A tyrosine on a helix gives this site its character: its ring offers a binder something broad and aromatic to rest on, and its neighbors include an arginine, a second aromatic residue and several leucines. The protein is a bacterial transcriptional regulator of the MerR family, a group known for controlling genes by binding DNA. The binder is a nanobody, a single antibody domain that makes most of its contacts through three loops, CDR1, CDR2 and CDR3. Every structure and every outcome described here is computed, not measured, and whether any of these designs really binds is unknown.

Target sequence: MSKVITAKEIASRFNLSYQVINRYTNAGLLQVVSKKGNIRMYDQLITEKRLKQILELINEGYPFVLIRKKIIGI

Starting nanobody: QVQLVESGGGLVQAGGSLRLSCAASGSTSNILTLGWYRQAPGKQRELVATITAYGRTKYADSVKGRFTISRDNAKNTVYLQMNSLKPEDTAVYYCRHVYVREYSAIDYWGQGTQVTVSS

Folding the sequences together gives this model.
Amino acid sequence: MSKVITAKEIASRFNLSYQVINRYTNAGLLQVVSKKGNIRMYDQLITEKRLKQILELINEGYPFVLIRKKIIGI
Amino acid sequence: QVQLVESGGGLVQAGGSLRLSCAASGSTSNILTLGWYRQAPGKQRELVATITAYGRTKYADSVKGRFTISRDNAKNTVYLQMNSLKPEDTAVYYCRHVYVREYSAIDYWGQGTQVTVSS
């Protein structure tokens, strides 16, 4: 069972800025599951797993086109 | 622009301890990996320890059980606690900060701090 958490909570757990979480969401790499007012909410386990995958590919030097293809298939 | 300032190096007797610190000027967020590397005379620079933003650590086999990497996210600082030091640990120690920039990584290196372990 997974919690629903905010972009700020995810950013804090990964030592990332809120802007990075928003950027990856807008690029389709992370998915919002609901909103509380204007605040985007995420599934914690799914999103943390996905973010770890993204960060590992970045650390390995993959360009964005390949990261996007590996994560979402297009 | 990020600048890294290393401290804590010096001369120590075998069996002793040192604690290295590396503080970054600038942003305290978007850290991907923090780490320590070392280079002994005549050798290639080698990984000593790394820690990711989500807490995963890695150590070189030669330092496991003796060295501990840690970080303080609020201070944008990485530490290396070095215990049970051996003459073989003598090297210049470099810190490395890797940051996420958009969809890629940007890294910064410190100037190095000398660690000398006498027998």

Residues are numbered sequentially along each chain, so the nanobody numbers follow no antibody scheme. The distinctive tyrosine is target Y24. In the starting model, binder Y103 in CDR3 packs against it and against target R23 and F64, while the backbone of binder E102 hydrogen-bonds to Y24. In CDR1, binder L32 rests on target L55 and N59, and binder N30 hydrogen-bonds to target S17 and to the backbones of N15 and S17. In CDR2, binder Y54 covers target F14 and K52. The site therefore mixes greasy patches with a polar loop, target N15 to S17. Each candidate below changes the running best, which at first is the starting design.

The first candidate carries the mutation V100I, in CDR3, and is predicted to stabilize the complex. The original valine makes only slight contact with target L16, Y24, L55 and I58. Isoleucine, one carbon larger, packs properly on L16 and L55, and binder L32 now reaches I58 as well. The likely reason is simple: a slightly bigger greasy side chain fills more of a greasy patch. V100I joins the running best.

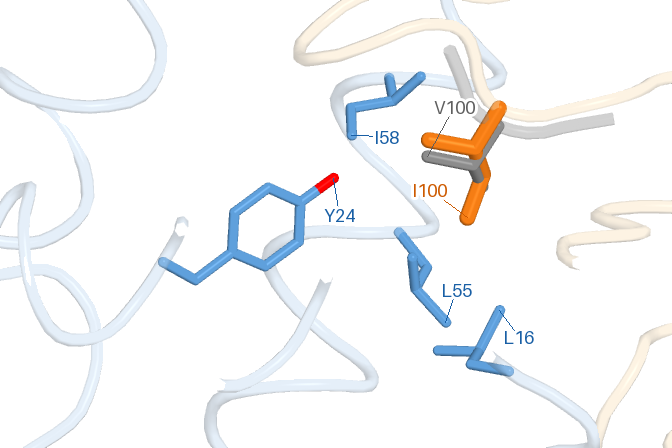
Close-up of V100I, with the old side chain in gray, the new one in orange and target residues L16, Y24, L55 and I58 in blue. Only one of the repeated predictions is pictured each time, with dashes for its possible hydrogen bonds; a bond that most other predictions lack is treated as absent in the text.

Next comes Y103R, at the CDR3 tyrosine that meets target Y24, and it is predicted to destabilize the complex severely. In the running best, Y103 packs on target R23, Y24, A27 and F64. The model cannot place the replacement arginine with any confidence, so no dependable contact takes over. Arginine also brings a positive charge close to target R23, which is positive too, and that probably hurts. The running best keeps Y103.

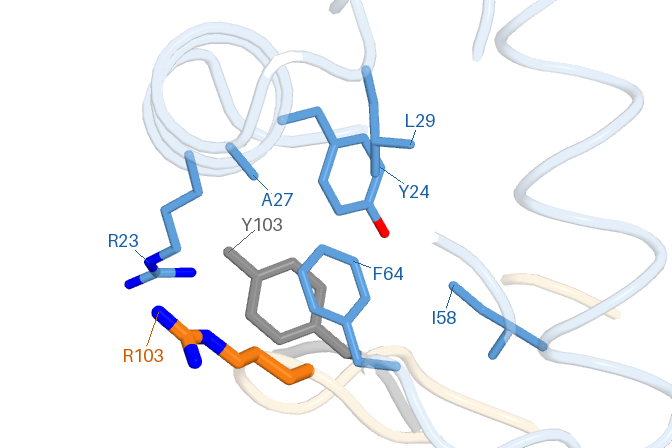
Close-up of Y103R with target residues R23, Y24, A27, L29, I58 and F64.

Y103M tries an uncharged, greasy side chain at the same position. The result is again a large predicted loss. Methionine still packs on target Y24 and F64 but gives up R23 and A27, and the hydrogen bond from the backbone of binder E102 to Y24 disappears too. Being greasy seems not to be enough here; methionine has no aromatic ring to spread over these neighbors. The mutation is dropped.

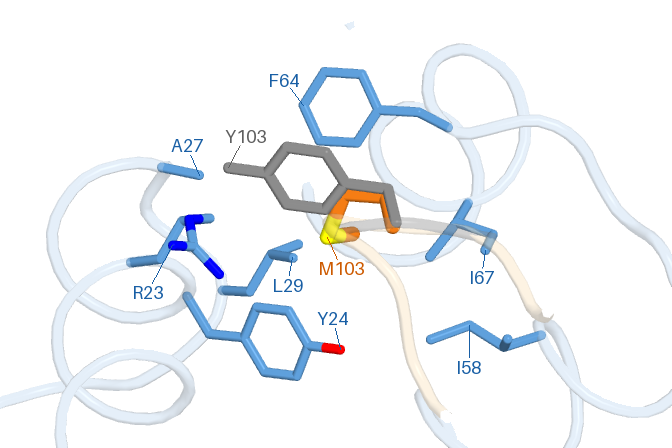
Close-up of Y103M with target residues R23, Y24, A27, L29, I58, F64 and I67.

In CDR1, N30F swaps a polar residue for a large aromatic one, and the model expects much weaker binding. The side chain of N30 hydrogen-bonds to target S17 and to its backbone. Phenylalanine cannot make hydrogen bonds of that kind through its side chain, and its modelled position is uncertain. Losing polar partners in a polar loop is the probable cost. N30 stays.

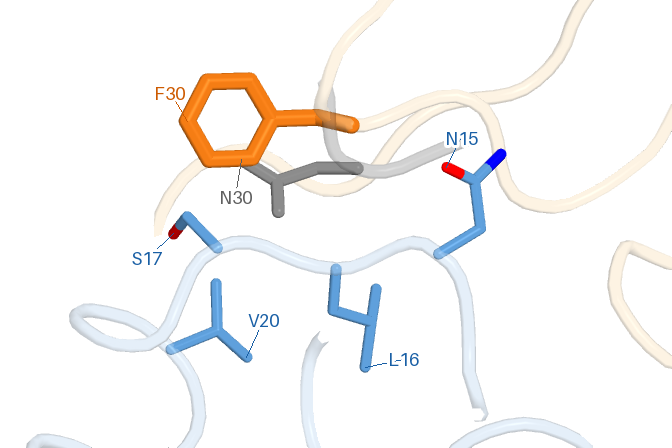
Close-up of N30F with target residues N15, L16, S17 and V20.

R56S, in CDR2, is predicted to stabilize the complex. That is surprising on the contacts alone: binder R56 forms a salt bridge with target E56, which happens to share its number, whereas the new serine has no steady contact with the target. Nothing in the modelled interface accounts for the gain, so it is best taken as a prediction without an explanation. The running best now carries V100I/R56S.

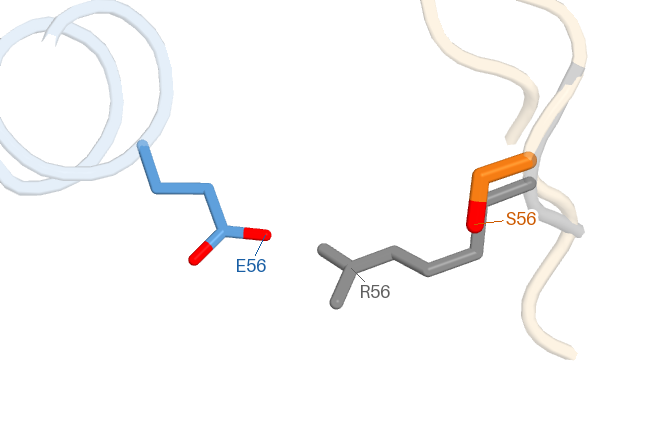
Close-up of R56S with target residue E56.

Y54D, also in CDR2, produces a steep predicted loss. Binder Y54 packs on target F14, K52 and L55. Aspartate keeps no more than a faint contact with K52, even though the two carry opposite charges. The small acid presumably cannot replace the broad surface of the tyrosine ring. Y54 is retained.

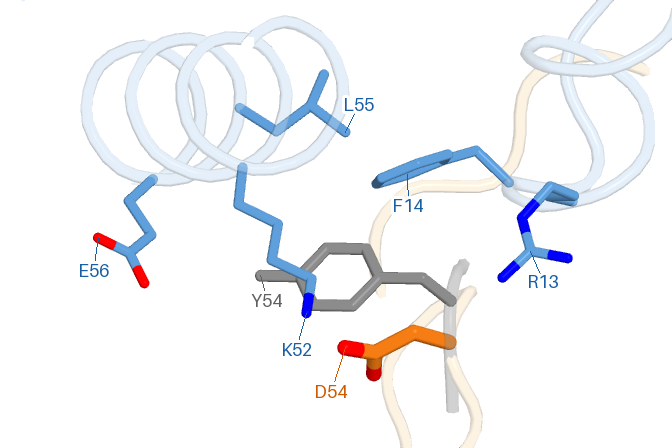
Close-up of Y54D with target residues R13, F14, K52, L55 and E56.

With V98M, in CDR3, the predicted stability hardly moves. Valine and methionine alike only graze target N59. Around them the model trades contacts: binder Y54 gains packing on target E56 and a hydrogen bond to N59, while binder N73, in the framework, loses its hydrogen bond to target N15. These shifts may offset one another. With no clear benefit, the mutation is not carried forward.

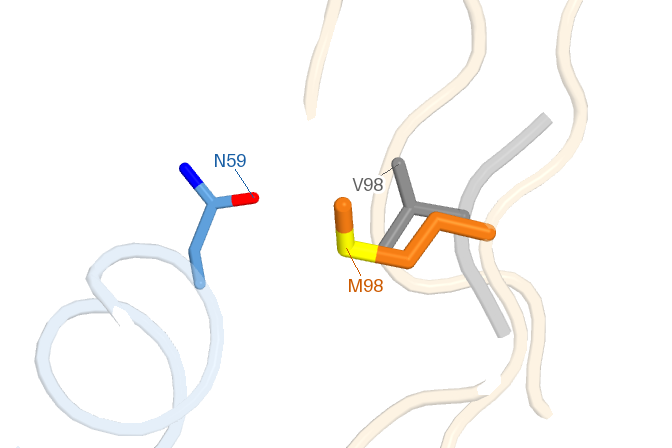
Close-up of V98M with target residue N59.

L32S, in CDR1, is predicted to destabilize the complex strongly. Binder L32 packs on target L55, I58 and N59; serine holds no steady contact with any of them. Elsewhere, the backbones of binder N30 and I31 gain hydrogen bonds to target N15 and binder A53 packs on F14, though the N73 bond to N15 is lost. Those additions evidently do not make up for the missing greasy side chain. L32 remains.

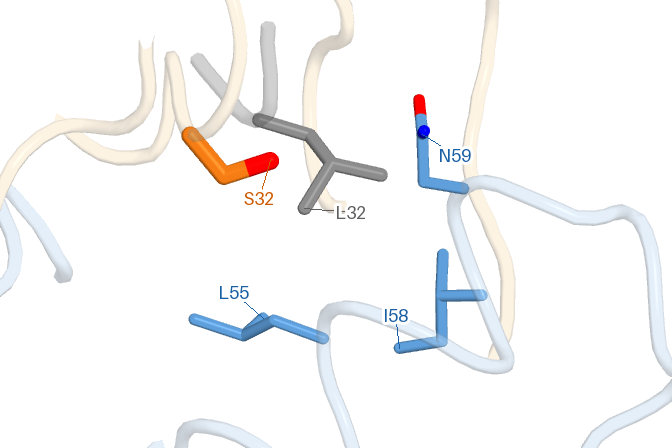
Close-up of L32S with target residues L55, I58 and N59.

A53S, in CDR2, brings a predicted gain. The backbone at position 53 already hydrogen-bonds to target N15, and that bond is kept. The serine side chain adds another, to the backbone of target F14. A small polar group that finds a partner without disturbing the existing bond is a plausible source of the improvement. The running best becomes V100I/R56S/A53S.

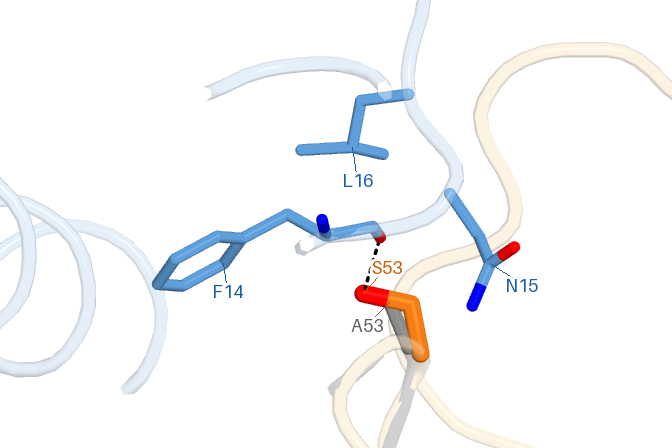
Close-up of A53S with target residues F14, N15 and L16.

I31V trims one carbon from a CDR1 side chain, and the predicted outcome is essentially unchanged. Both versions brush target L16 and do little more. The model also drops the hydrogen bond between binder T33 and target N59, apparently without a noticeable penalty. The running best keeps I31.

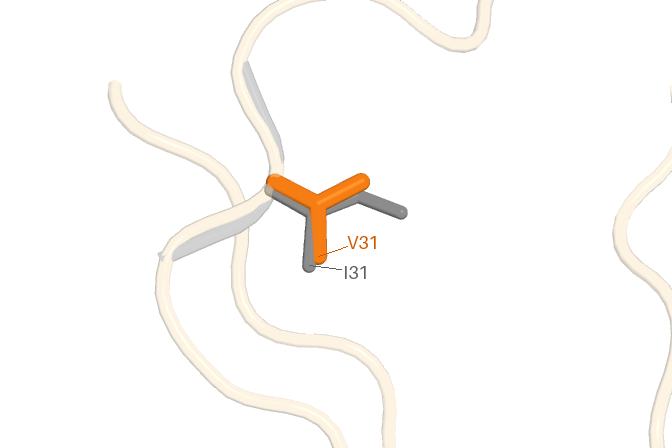
Close-up of I31V, where no target residue is near enough to be drawn.

Y103F returns to the tyrosine against target Y24 and removes only its hydroxyl group. The model sees no meaningful difference. Phenylalanine packs on target R23, Y24, A27 and F64 just as tyrosine does, and also touches L29. Since the ring survives and the outcome holds, the aromatic surface seems to matter more than the hydroxyl. Y103 is kept in the running best.

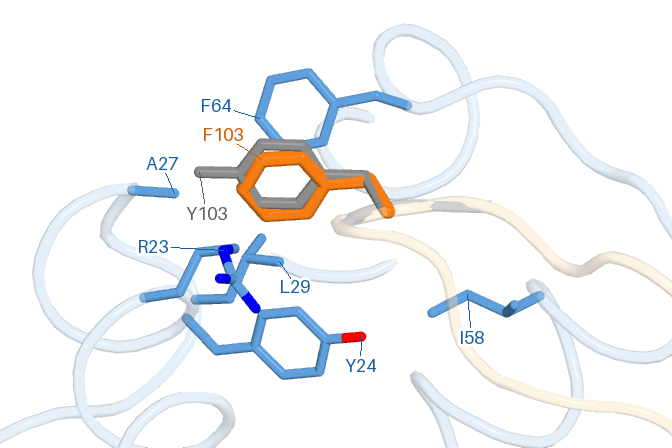
Close-up of Y103F with target residues R23, Y24, A27, L29, I58 and F64.

Y54N puts a small, uncharged polar residue in CDR2, and a large predicted loss follows. As the tyrosine goes, so does the packing on target F14 and L55, leaving a slight touch on K52. Binder E102 also stops packing on target R23. Aspartate failed here as well, so the shared problem is probably the missing ring rather than charge. Y54 stays in place.

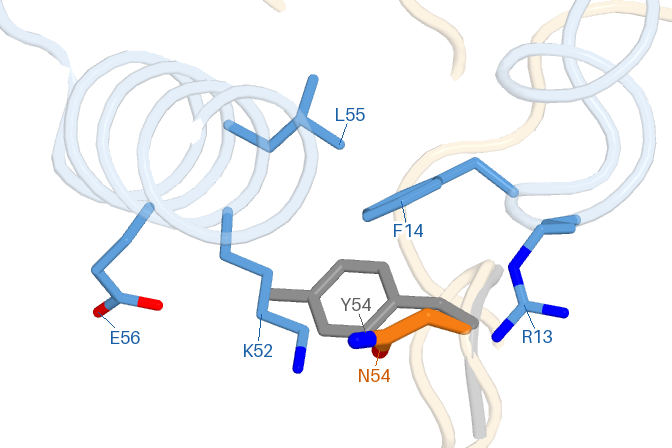
Close-up of Y54N with target residues R13, F14, K52, L55 and E56.

S53M replaces the CDR2 serine with a longer, greasy side chain, and it is predicted to destabilize the complex by a wide margin. Methionine does pack on target F14, L16 and L55, but both hydrogen bonds made by S53 vanish. So do the N73 bond to target N15, the packing of binder I100 on L16 and that of binder A105 on I58. New backbone bonds from binder T28 and N30 to N15 do not rescue it. The bulkier side chain probably costs more in displaced contacts than it gains. S53 remains.

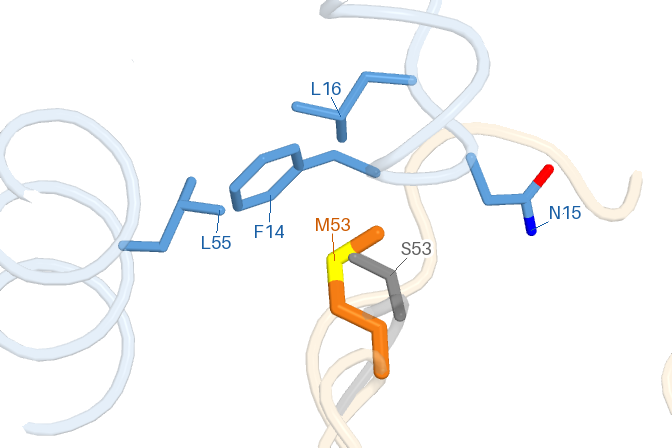
Close-up of S53M with target residues F14, N15, L16 and L55.

E102G strips a CDR3 residue of its side chain, with no real change predicted. The glutamate packs on target R23, and that contact goes. The hydrogen bond to target Y24 persists, as it can, because it comes from the binder's backbone. The side chain therefore appears to contribute little. The running best retains E102.

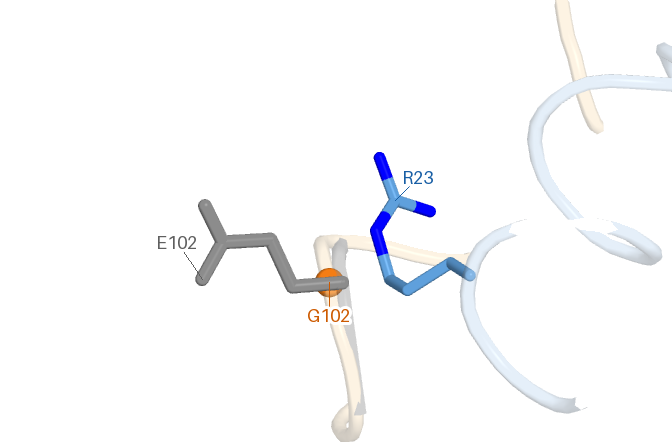
Close-up of E102G with target residue R23.

T33Y, in CDR1, gives a predicted loss, clear but less severe than the largest ones. Binder T33 hydrogen-bonds to target N59; tyrosine packs on N59 instead. Losing that bond may contribute, but it also vanished with I31V at no apparent cost, so the contacts do not fully explain the drop. T33 is kept.

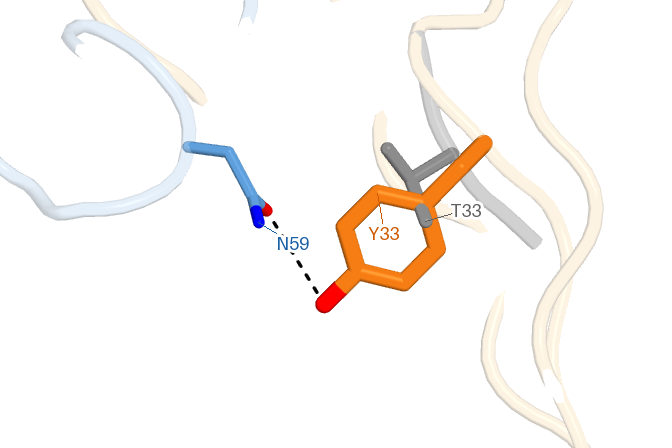
Close-up of T33Y with target residue N59.

N30T tests a smaller polar residue in CDR1, and the complex is again predicted to be far less stable. Threonine packs on target L16 but makes neither of the asparagine's hydrogen bonds to S17. Binder I100 also loses its packing on L16, and E102 its packing on R23. Threonine is polar but lacks asparagine's amide group, which is probably what this spot needs. N30 stays.

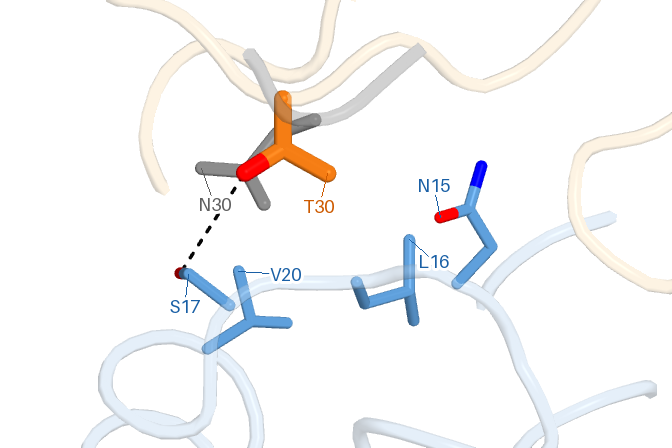
Close-up of N30T with target residues N15, L16, S17 and V20.

The overall best is therefore V100I/R56S/A53S, which shows a large predicted gain over the starting design. The model is only moderately confident in its interface.

Final nanobody: QVQLVESGGGLVQAGGSLRLSCAASGSTSNILTLGWYRQAPGKQRELVATITSYGSTKYADSVKGRFTISRDNAKNTVYLQMNSLKPEDTAVYYCRHVYIREYSAIDYWGQGTQVTVSS

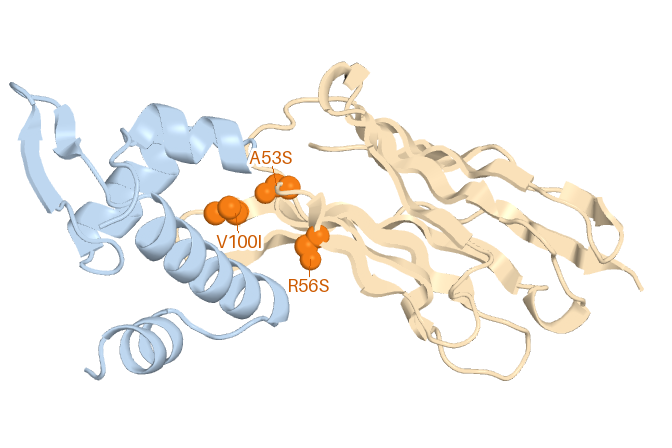
The whole final complex, with the target in pale blue, the binder in pale orange and the side chains that differ from the start shown as orange spheres.

Taken together, the predictions favor a binder that sets an aromatic ring against target Y24 and its neighbors R23, A27 and F64. At binder position 103, tyrosine and phenylalanine serve equally well, while methionine and arginine do not. A second ring, Y54, suits target F14, K52 and L55, and small polar or acidic replacements are best avoided there. Between these, the patch formed by target L16, L55 and I58 calls for greasy side chains: leucine at position 32, where serine fails, and isoleucine at position 100, which is preferred to valine.

The polar loop asks for something different. Asparagine at position 30 is favored for its hydrogen bonds to target S17, and neither a large aromatic residue nor threonine replaces it. At position 53, a small serine that bonds to the backbone of F14 is preferred to alanine, and a long greasy side chain should be avoided. Threonine at position 33 is favored over tyrosine, for reasons that remain partly unclear. Serine is favored over arginine at position 56, although the contacts do not say why, so an apparent salt bridge is no guarantee of a better predicted design. Positions 31, 98 and 102 tolerated the single changes tried, which makes them reasonable places to vary, though one substitution at each says little about the rest.